The target is a response regulator transcription factor from Cellulomonas, possibly just one domain of it.

Target sequence: MRAGEQVLDPKVTGVVVSQWRAWAAGRSTPEPSGGGGLALAVASLTQREREVLIAVARGGSNPDVADQLGVGEATVKAHVHALLRKLGCTTRTQLVVAAYESGLITVGH

Starting antibody Fv, numbered sequentially along each chain: VH: EVQLQESGPGLVQPSQSLSITCTVSGFSLTSNRVHWVRQSPGKGLEWLGVIYPIGVSDYNAAFISRLSISKDNSKSQVFFKMNSLQTNDTAIYFCVRAKLGTNAFDYWGQGTLVTVSA VL: DVLMTQTPLSLPVSLGDQASISCRSSQTLLDDFGDNYLEWYLQKPGQSPKLLIYKASNRASGVPDRFSGSGSGTDFTLKISRVEAADLGVYYCFQNFYTPLTFGGGTKLEIK

In silico complex, binder last:
């Protein structure tokens, strides 16, 4: 296993993407900016929150993200919590999907 | 000793693309981010974007449709490419290191003047 | 975008005077940890900007203690207790909190 890389398992990625689409579909019915509003929600994040989201989406654990950003793990945990709240996510895996679906990161390049 | 140095074309015609190379020394692009900032008489200092150690870039939304930032870690080079230049893109372009942890812009290149003229 | 408003635009001084420069942001720069993501830069003629203050009040390495930054949230101040010739130039505030990162318009510190 390569250090610092938490590769998205194809089996887990498929399930996560399906759950994300179902969640986004449910959010779009009352014009809540759900799936369509994800790009706006990501645009409203602080620079630090965007940095954390990018690092998490590339498979970084909290210690990896803390090391990459030069901050403490407690700070990373707080940013992950803020990301969950601001993006309407309940799991770290949903944050990964949000990063790719928002266009902040593109798959495969 | 930390250094950044921009190398660009000087003169560009309208509608053409701008390419600038930032060569860095005294720090590694695998653990440090590099920002791009320009300075013009009309708009002062403007932040354009950043490339993170993991190779992902983030952009000022005003430029995202025509700006690409990439790098080569082994050559210690960051690449700035902006398409569809117009005369109001005339500016001094800087590459800048953000200090790990604080994200403060602690080292700036000397800048390269880019003039967009017909 | 976070608007950064500096006052004054020009600040004529005599050497040895105190100088005070104000910066206001259209949104709070205070994070949940009590840090203000506000920086001050000095740009001398023909040079790149140089970092003076980060996180509103911390002097960068090598910056004399006659420079001090203060403020929180949306209102920030840079003070120079005794202006020297080396302090002349354009001062910029900068917010490093929300993308796009944004600079103030500058304050030119110049001799009366």
């Amino acid at each position: 296993m390569r250090a610092g890389e938490q590769v998205l398992d194809p089996k887990v990625t498929g399930v996560v993407v399906s759950q994300w689409r179902a969640w986004a579909a449910g959010r779009s019915t009352p014009e809540p900016s759900g799936g369509g509003g994800l790009a706006l929600a990501v645009a409203s994040l602080t620079q630090r929150e965007r940095e954390v989201l990018i690092a998490v989406a590339r498979g970084g654990s909290n210690p990896d993200v803390a090391d990459q950003l030069g901050v403490g793990e407690a700070t990373v945990k707080a940013h992950v919590h803020a990301l969950l709240r601001k993006l309407g996510c309940t799991t770290r895996t949903q944050l990964v999907v949000a990063a790719y679906e928002s266009g902040l990161i593109t798959v495969g390049h | 000793e930390v250094q950044l140095q921009e190398s660009g074309p000087g003169l560009v015609q309208p509608s053409q693309s701008l390419s600038i190379t930032c060569t860095v020394s005294g720090f590694s692009l695998t653990s440090n981010r590099v920002h791009w900032v320009r300075q013009s008489p009309g708009k002062g200092l403007e932040w354009l974007g950043v490339i993170y150690p993991i190779g992902v870039s983030d952009y000022n939304a005003a430029f995202i449709s025509r700006l690409s930032i990439s790098k080569d870690n082994s050559k210690s080079q960051v690449f700035f490419k902006m398409n569809s230049l117009q005369t109001n893109d005339t500016a001094i372009y800087f590459c800048v290191r953000a200090k790990l942890g604080t994200n403060a812009f602690d080292y700036w290149g000397q800048g390269t003047l880019v003039t967009v003229s017909a | 975008d976070v608007l950064m408003t500096q006052t004054p635009l020009s600040l004529p001084v005599s050497l040895g005077d105190q100088a005070s420069i104000s910066c206001r942001s259209s949104q709070t720069l205070l994070d949940d940890f009590g840090d203000n993501y506000l920086e001050w830069y000095l740009q001398k003629p023909g040079q790149s900007p140089k970092l003076l203050i980060y996180k509103a009040s911390n002097r960068a390495s090598g910056v004399p203690d006659r420079f001090s930054g203060s403020g929180s949230g949306t209102d920030f101040t840079l003070k120079i207790s005794r202006v020297e010739a080396a302090d002349l130039g354009v001062y910029y505030c900068f917010q490093n909190f929300y993308t796009p990162l944004t600079f103030g318009g500058g304050t030119k510190l110049e001799i009366k």

All structures and outcomes here come from computational prediction, not from an assay.

Problem 1. Is the heavy p.Asp58Met / light p.Tyr98Thr variant predicted to bind less well than the running best, here the starting design?

Solution. Yes, far less well. Heavy Asp58 forms a salt bridge with target Arg50, and light Tyr98 rests against target Leu45 and Thr46. The changes remove a charge and an aromatic ring, but the variant cannot be placed reliably on the target, so its contacts are unknown.

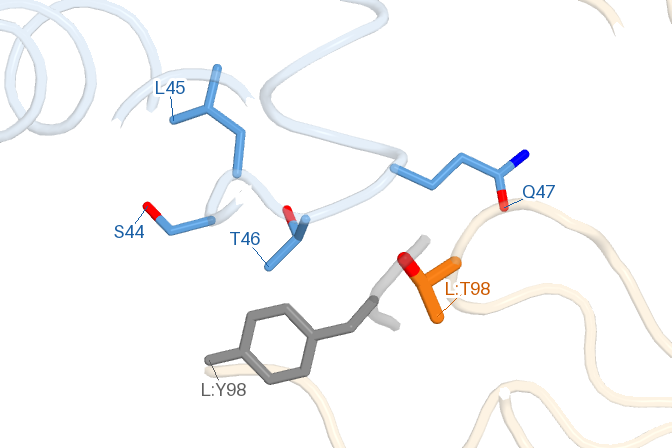
Light p.Tyr98Thr near target Leu45 and Thr46, with the old side chain gray, the new one orange and target residues blue. Each close-up shows one of several predicted models, with close polar atoms joined by dashes; the text counts only contacts that most of the models share.

Problem 2. If we introduce heavy p.Arg33Lys/p.Ala35 in place of Arg33 and His35, that is, p.Arg33Lys/p.His35Ala, should we expect improvement?

Solution. Yes, improvement is expected, and this becomes the running best. In CDR-H1, Lys33 keeps the salt bridge to target Glu51 without arginine's close approach to target Arg48, plausibly easing repulsion. Ala35 gives up only a faint touch on target Gln47, which gains hydrogen bonds from light Asn96.

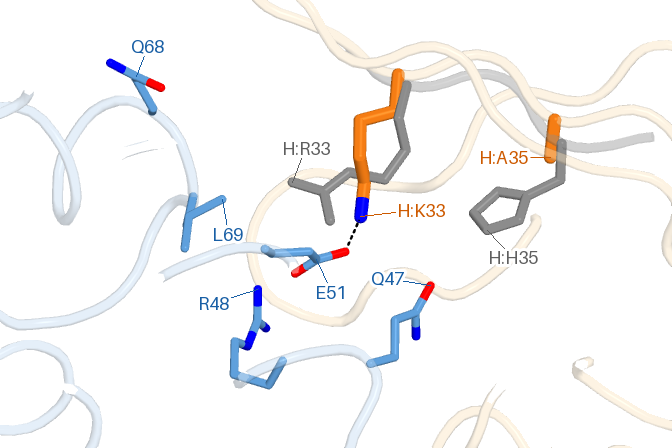
Heavy p.Arg33Lys/p.His35Ala near target Gln47, Arg48 and Glu51.

Problem 3. Claim: the heavy p.Leu100Arg / light p.Thr99Tyr variant and the running best have about equal predicted binding. True or false?

Solution. False; the variant is predicted to bind better, and both changes carry forward. In CDR-H3, Leu100 only packs against target Leu69 and Gly70, whereas Arg100 hydrogen-bonds to the backbone of target Asp67 and Gln68 and forms a salt bridge with Asp67. In CDR-L3, tyrosine's larger ring lies against target Gln47 and Arg50, which threonine only grazes. Either change could explain the gain.

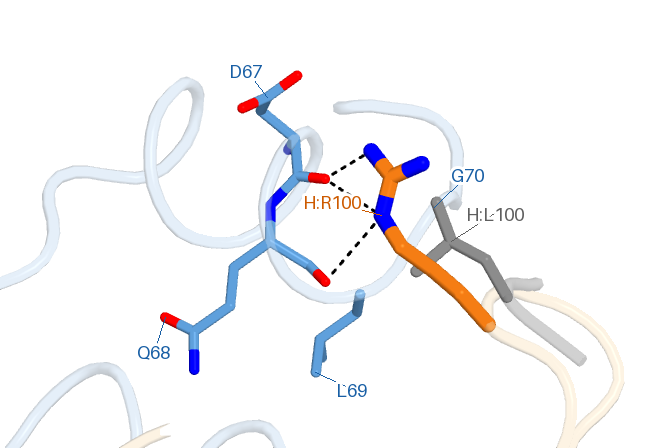
Heavy p.Leu100Arg beside target Asp67 through Gly70.

Problem 4. Does the heavy p.Gly101Ser / light p.Phe33Asp variant bind less well than the running best in the prediction?

Solution. Yes, less well, so it is set aside. Heavy Ser101 keeps glycine's backbone hydrogen bond to target Arg48 but loses the one to the backbone of target Leu69. In CDR-L1, Phe33 covers target Thr75, Ala78 and His79, a helical patch that the small, charged aspartate hardly reaches.

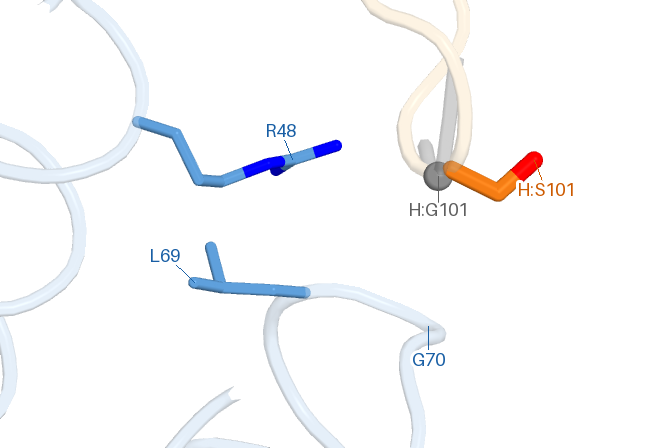
Heavy p.Gly101Ser near target Arg48, Leu69 and Gly70.

Problem 5. Should we expect heavy p.Tyr52Lys/p.Thr102Ser to improve the binder?

Solution. No, expect a steep decline. In CDR-H2, Tyr52 packs against target Ile54, while lysine only brushes that residue and target Glu51. Heavy position 102 loses just a marginal contact with target Arg48, so the missing ring is the likelier cause.

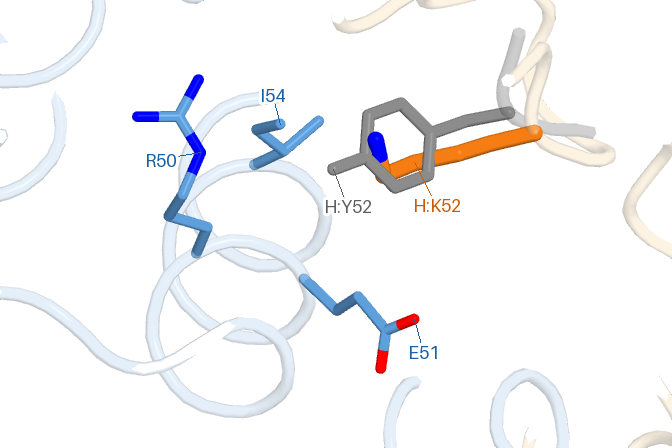
Heavy p.Tyr52Lys near target Arg50, Glu51 and Ile54.

Problem 6. Claim: heavy p.Tyr52Phe/p.Asp58Gln leaves predicted binding about equal to that of the running best. True or false?

Solution. True, about equal, and the running best stays. Phe52 retains a ring against target Glu51 and Ile54, suggesting the hydroxyl is dispensable. Heavy Gln58 trades the salt bridge with target Arg50 for a hydrogen bond. It also contacts target Ile54 and bonds to the backbone of target Leu104, which may compensate.

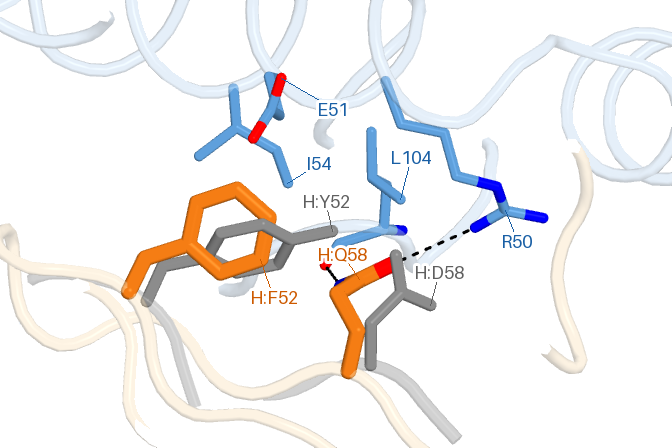
Heavy p.Tyr52Phe/p.Asp58Gln near target Arg50, Glu51, Ile54 and Leu104.

Problem 7. Is the heavy p.Ala35His/p.Ile54Gln variant predicted to bind less well than the running best?

Solution. No, it is predicted to bind better and takes over as the running best. Heavy Gln54 preserves isoleucine's packing against target Ile54 and Arg58 and adds a backbone hydrogen bond to Arg58. The restored His35 only skims target Gln47. Heavy Arg100 loses its salt bridge with target Asp67, so that pairing seems inessential.

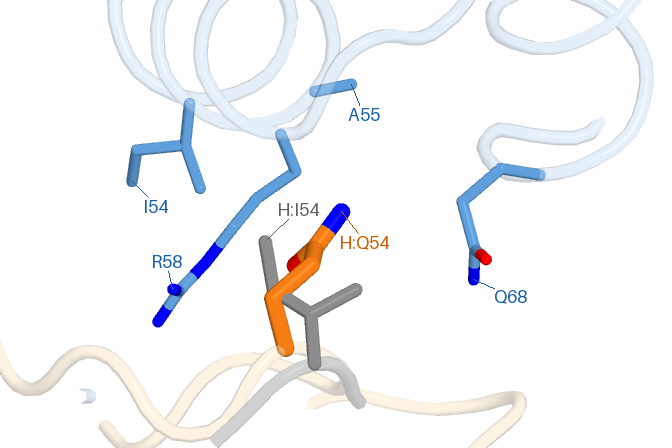
Heavy p.Ile54Gln near target Ile54, Arg58 and Gln68.

Problem 8. If we introduce heavy p.Lys33Gln/p.Asn103Gly, should we expect improvement?

Solution. No, expect a large decline. Lys33 forms a salt bridge with target Glu51 and a hydrogen bond to target Gln47; neutral Gln33 manages only a hydrogen bond to Glu51. Gly103 has no side chain to replace asparagine's bond to that same glutamate, probably leaving the acid poorly partnered.

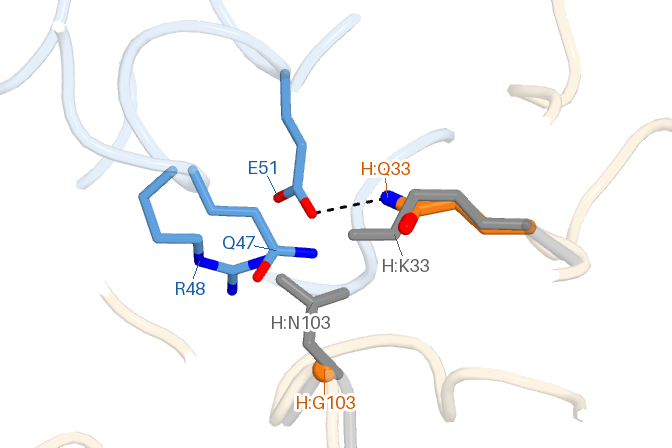
Heavy p.Lys33Gln/p.Asn103Gly near target Gln47, Arg48 and Glu51.

Problem 9. Claim: the heavy p.Lys33His/p.Asn103Ile variant and the running best bind about equally in the model. True or false?

Solution. False; the variant's modelled binding is worse. His33 packs against and hydrogen-bonds to target Glu51, but the salt bridge is gone. Ile103 leans on target Gln47 and cannot replace asparagine's hydrogen bond. As in round 8, Glu51 appears to need both charge and polar support.

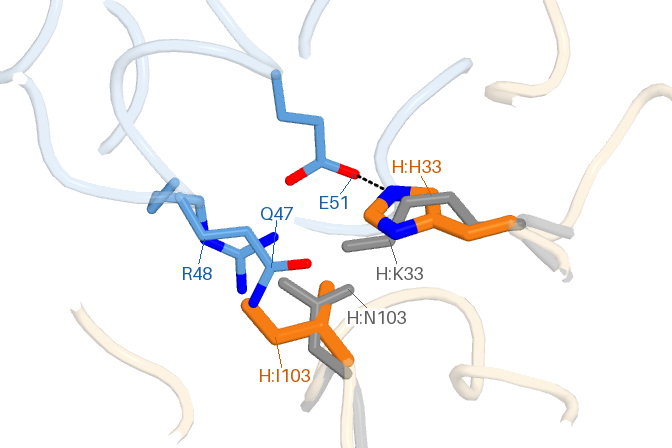
Heavy p.Lys33His/p.Asn103Ile near target Gln47, Arg48 and Glu51.

Problem 10. Is the heavy p.Gly101Phe / light p.Asn96Ser variant computed to bind less well than the running best?

Solution. Yes, much less well. Heavy Phe101 gains packing against target Gly70 but forfeits the backbone bond with target Leu69. Light Ser96 keeps a backbone bond to target Gln47 while losing the one made by asparagine's side chain. The added packing apparently cannot offset these losses.

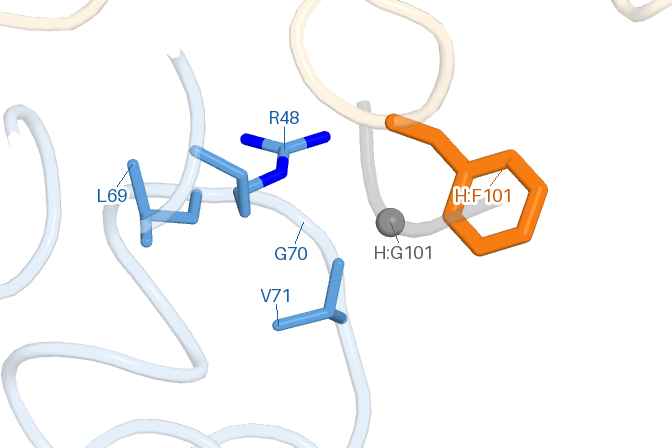
Heavy p.Gly101Phe near target Arg48, Leu69 and Gly70.

Problem 11. Would we expect improvement from heavy p.Tyr52Arg/p.Gly101Leu?

Solution. No, expect a sharp decline. Arg52 still contacts target Ile54, but loses tyrosine's packing on target Glu51 and brings positive charge close to target Arg50. Leu101 reaches target Val71, yet the backbone bond with target Leu69 again disappears.

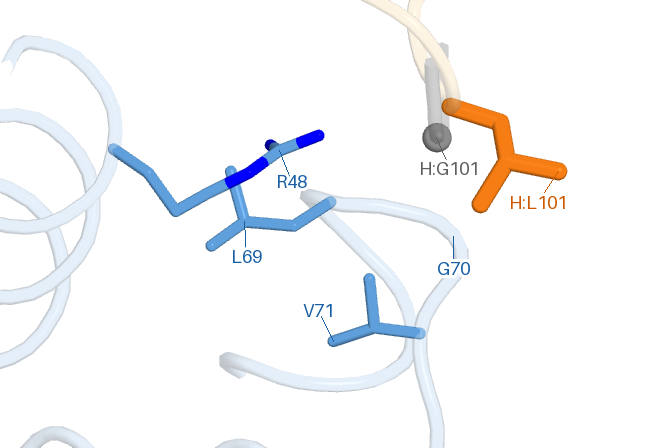
Heavy p.Gly101Leu near target Arg48, Leu69 and Val71.

Problem 12. Claim: heavy p.Gln54Val/p.Asp58Ala makes little difference to predicted binding. True or false?

Solution. False; predicted binding is worse. The shorter heavy Val54 still touches target Arg58, but loses the backbone bond to it and the packing on target Ile54. Heavy Ala58, unlike the glutamine in round 6, offers target Arg50 nothing in place of the salt bridge.

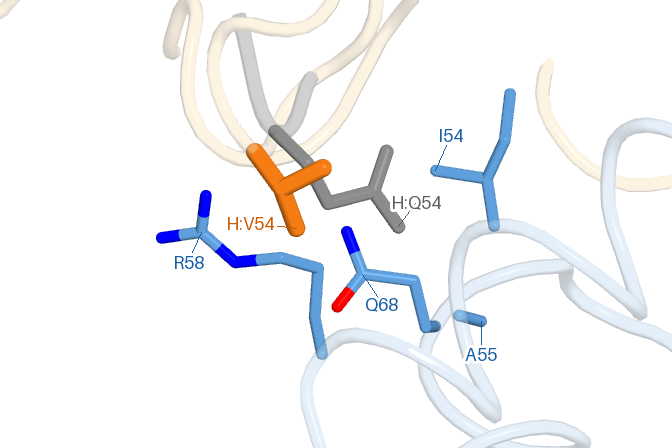
Heavy p.Gln54Val near target Ile54 and Arg58.

Problem 13. Is the heavy p.His35Arg/p.Gly101Ser variant predicted to bind less well than the running best?

Solution. Yes, less well. Arg35 gains a hydrogen bond to target Gln47, but heavy Lys33 loses its own and now lies near the like-charged target Arg48. Ser101 again lacks the backbone bond with target Leu69. Every replacement of Gly101 loses that bond, suggesting that the loop needs glycine's small size or flexibility, though none is tested alone.

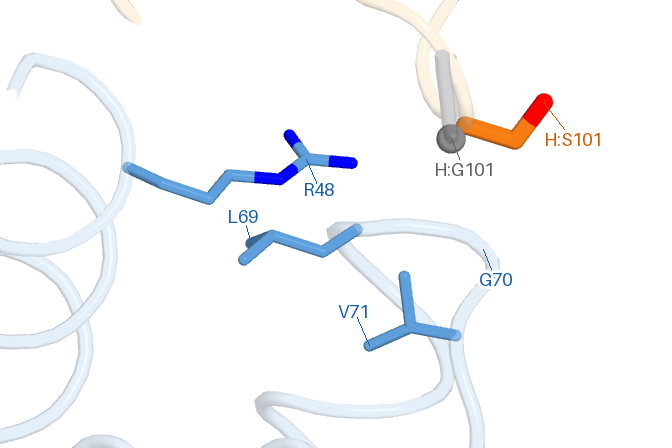
Heavy p.Gly101Ser near target Arg48, Leu69 and Gly70.

Problem 14. If we introduce light p.Asn96Ala/p.Phe97Asn, should we expect improvement?

Solution. No, expect a decline. Ala96 keeps the backbone bond to target Gln47 but, like serine earlier, loses the side-chain bond. Asn97 preserves phenylalanine's contact with target Thr46 and its backbone bond with Gln47, so the contacts reveal no cost at that position.

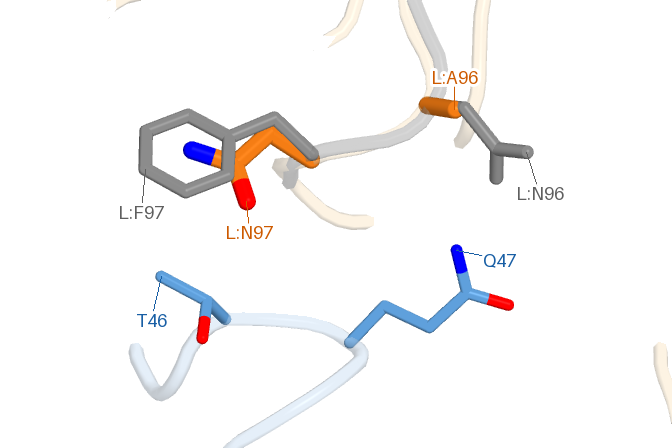
Light p.Asn96Ala/p.Phe97Asn beside target Thr46 and Gln47.

Problem 15. Claim: the heavy p.Tyr52Ile/p.Arg100Ile variant and the running best are expected to bind about equally. True or false?

Solution. False; the variant is expected to bind worse. Ile52 keeps contact with target Ile54 but no longer covers target Glu51. Ile100 only grazes target Gln68 through Gly70, and its hydrocarbon side chain cannot replace arginine's hydrogen bonds to the backbone of target Asp67 and Gln68.

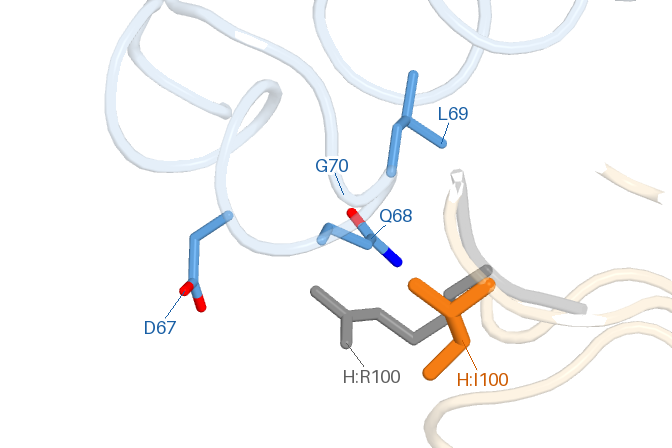
Heavy p.Arg100Ile beside target Asp67 through Gly70.

The best design overall comes from round 7. It carries heavy p.Arg33Lys/p.Ile54Gln/p.Leu100Arg and light p.Thr99Tyr, and is predicted to bind far better than the starting design, with a confidently modelled interface.

Final sequence: VH: EVQLQESGPGLVQPSQSLSITCTVSGFSLTSNKVHWVRQSPGKGLEWLGVIYPQGVSDYNAAFISRLSISKDNSKSQVFFKMNSLQTNDTAIYFCVRAKRGTNAFDYWGQGTLVTVSA VL: DVLMTQTPLSLPVSLGDQASISCRSSQTLLDDFGDNYLEWYLQKPGQSPKLLIYKASNRASGVPDRFSGSGSGTDFTLKISRVEAADLGVYYCFQNFYYPLTFGGGTKLEIK

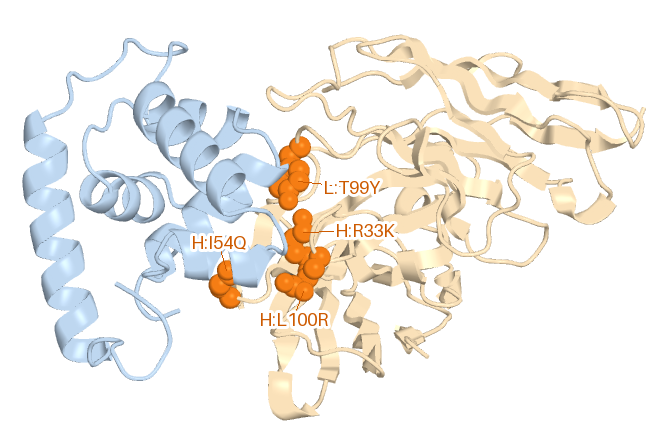
The whole final complex, with the target pale blue, the binder pale orange and side chains that differ from the start as orange spheres.

Since every round pairs changes, preferences at single positions are inferences. Around target Gln47 and Glu51, the predictions favor lysine at heavy 33 and hydrogen-bonding asparagines at heavy 103 and light 96. Near target Ile54 and Arg58, they favor an aromatic ring at heavy 52 and glutamine at heavy 54, while target Arg50 suits aspartate or glutamine at heavy 58. Along target Asp67 through Leu69, they favor arginine at heavy 100 and glycine at heavy 101, both bonding to the target's backbone. Aromatic residues at light 33, 97, 98 and 99 supply the surrounding packing.

The predictions disfavor any side chain at heavy 101, positive charge at heavy 52 or crowding target Arg48, and changes that strip target Gln47, Arg50 or Glu51 of their polar partners.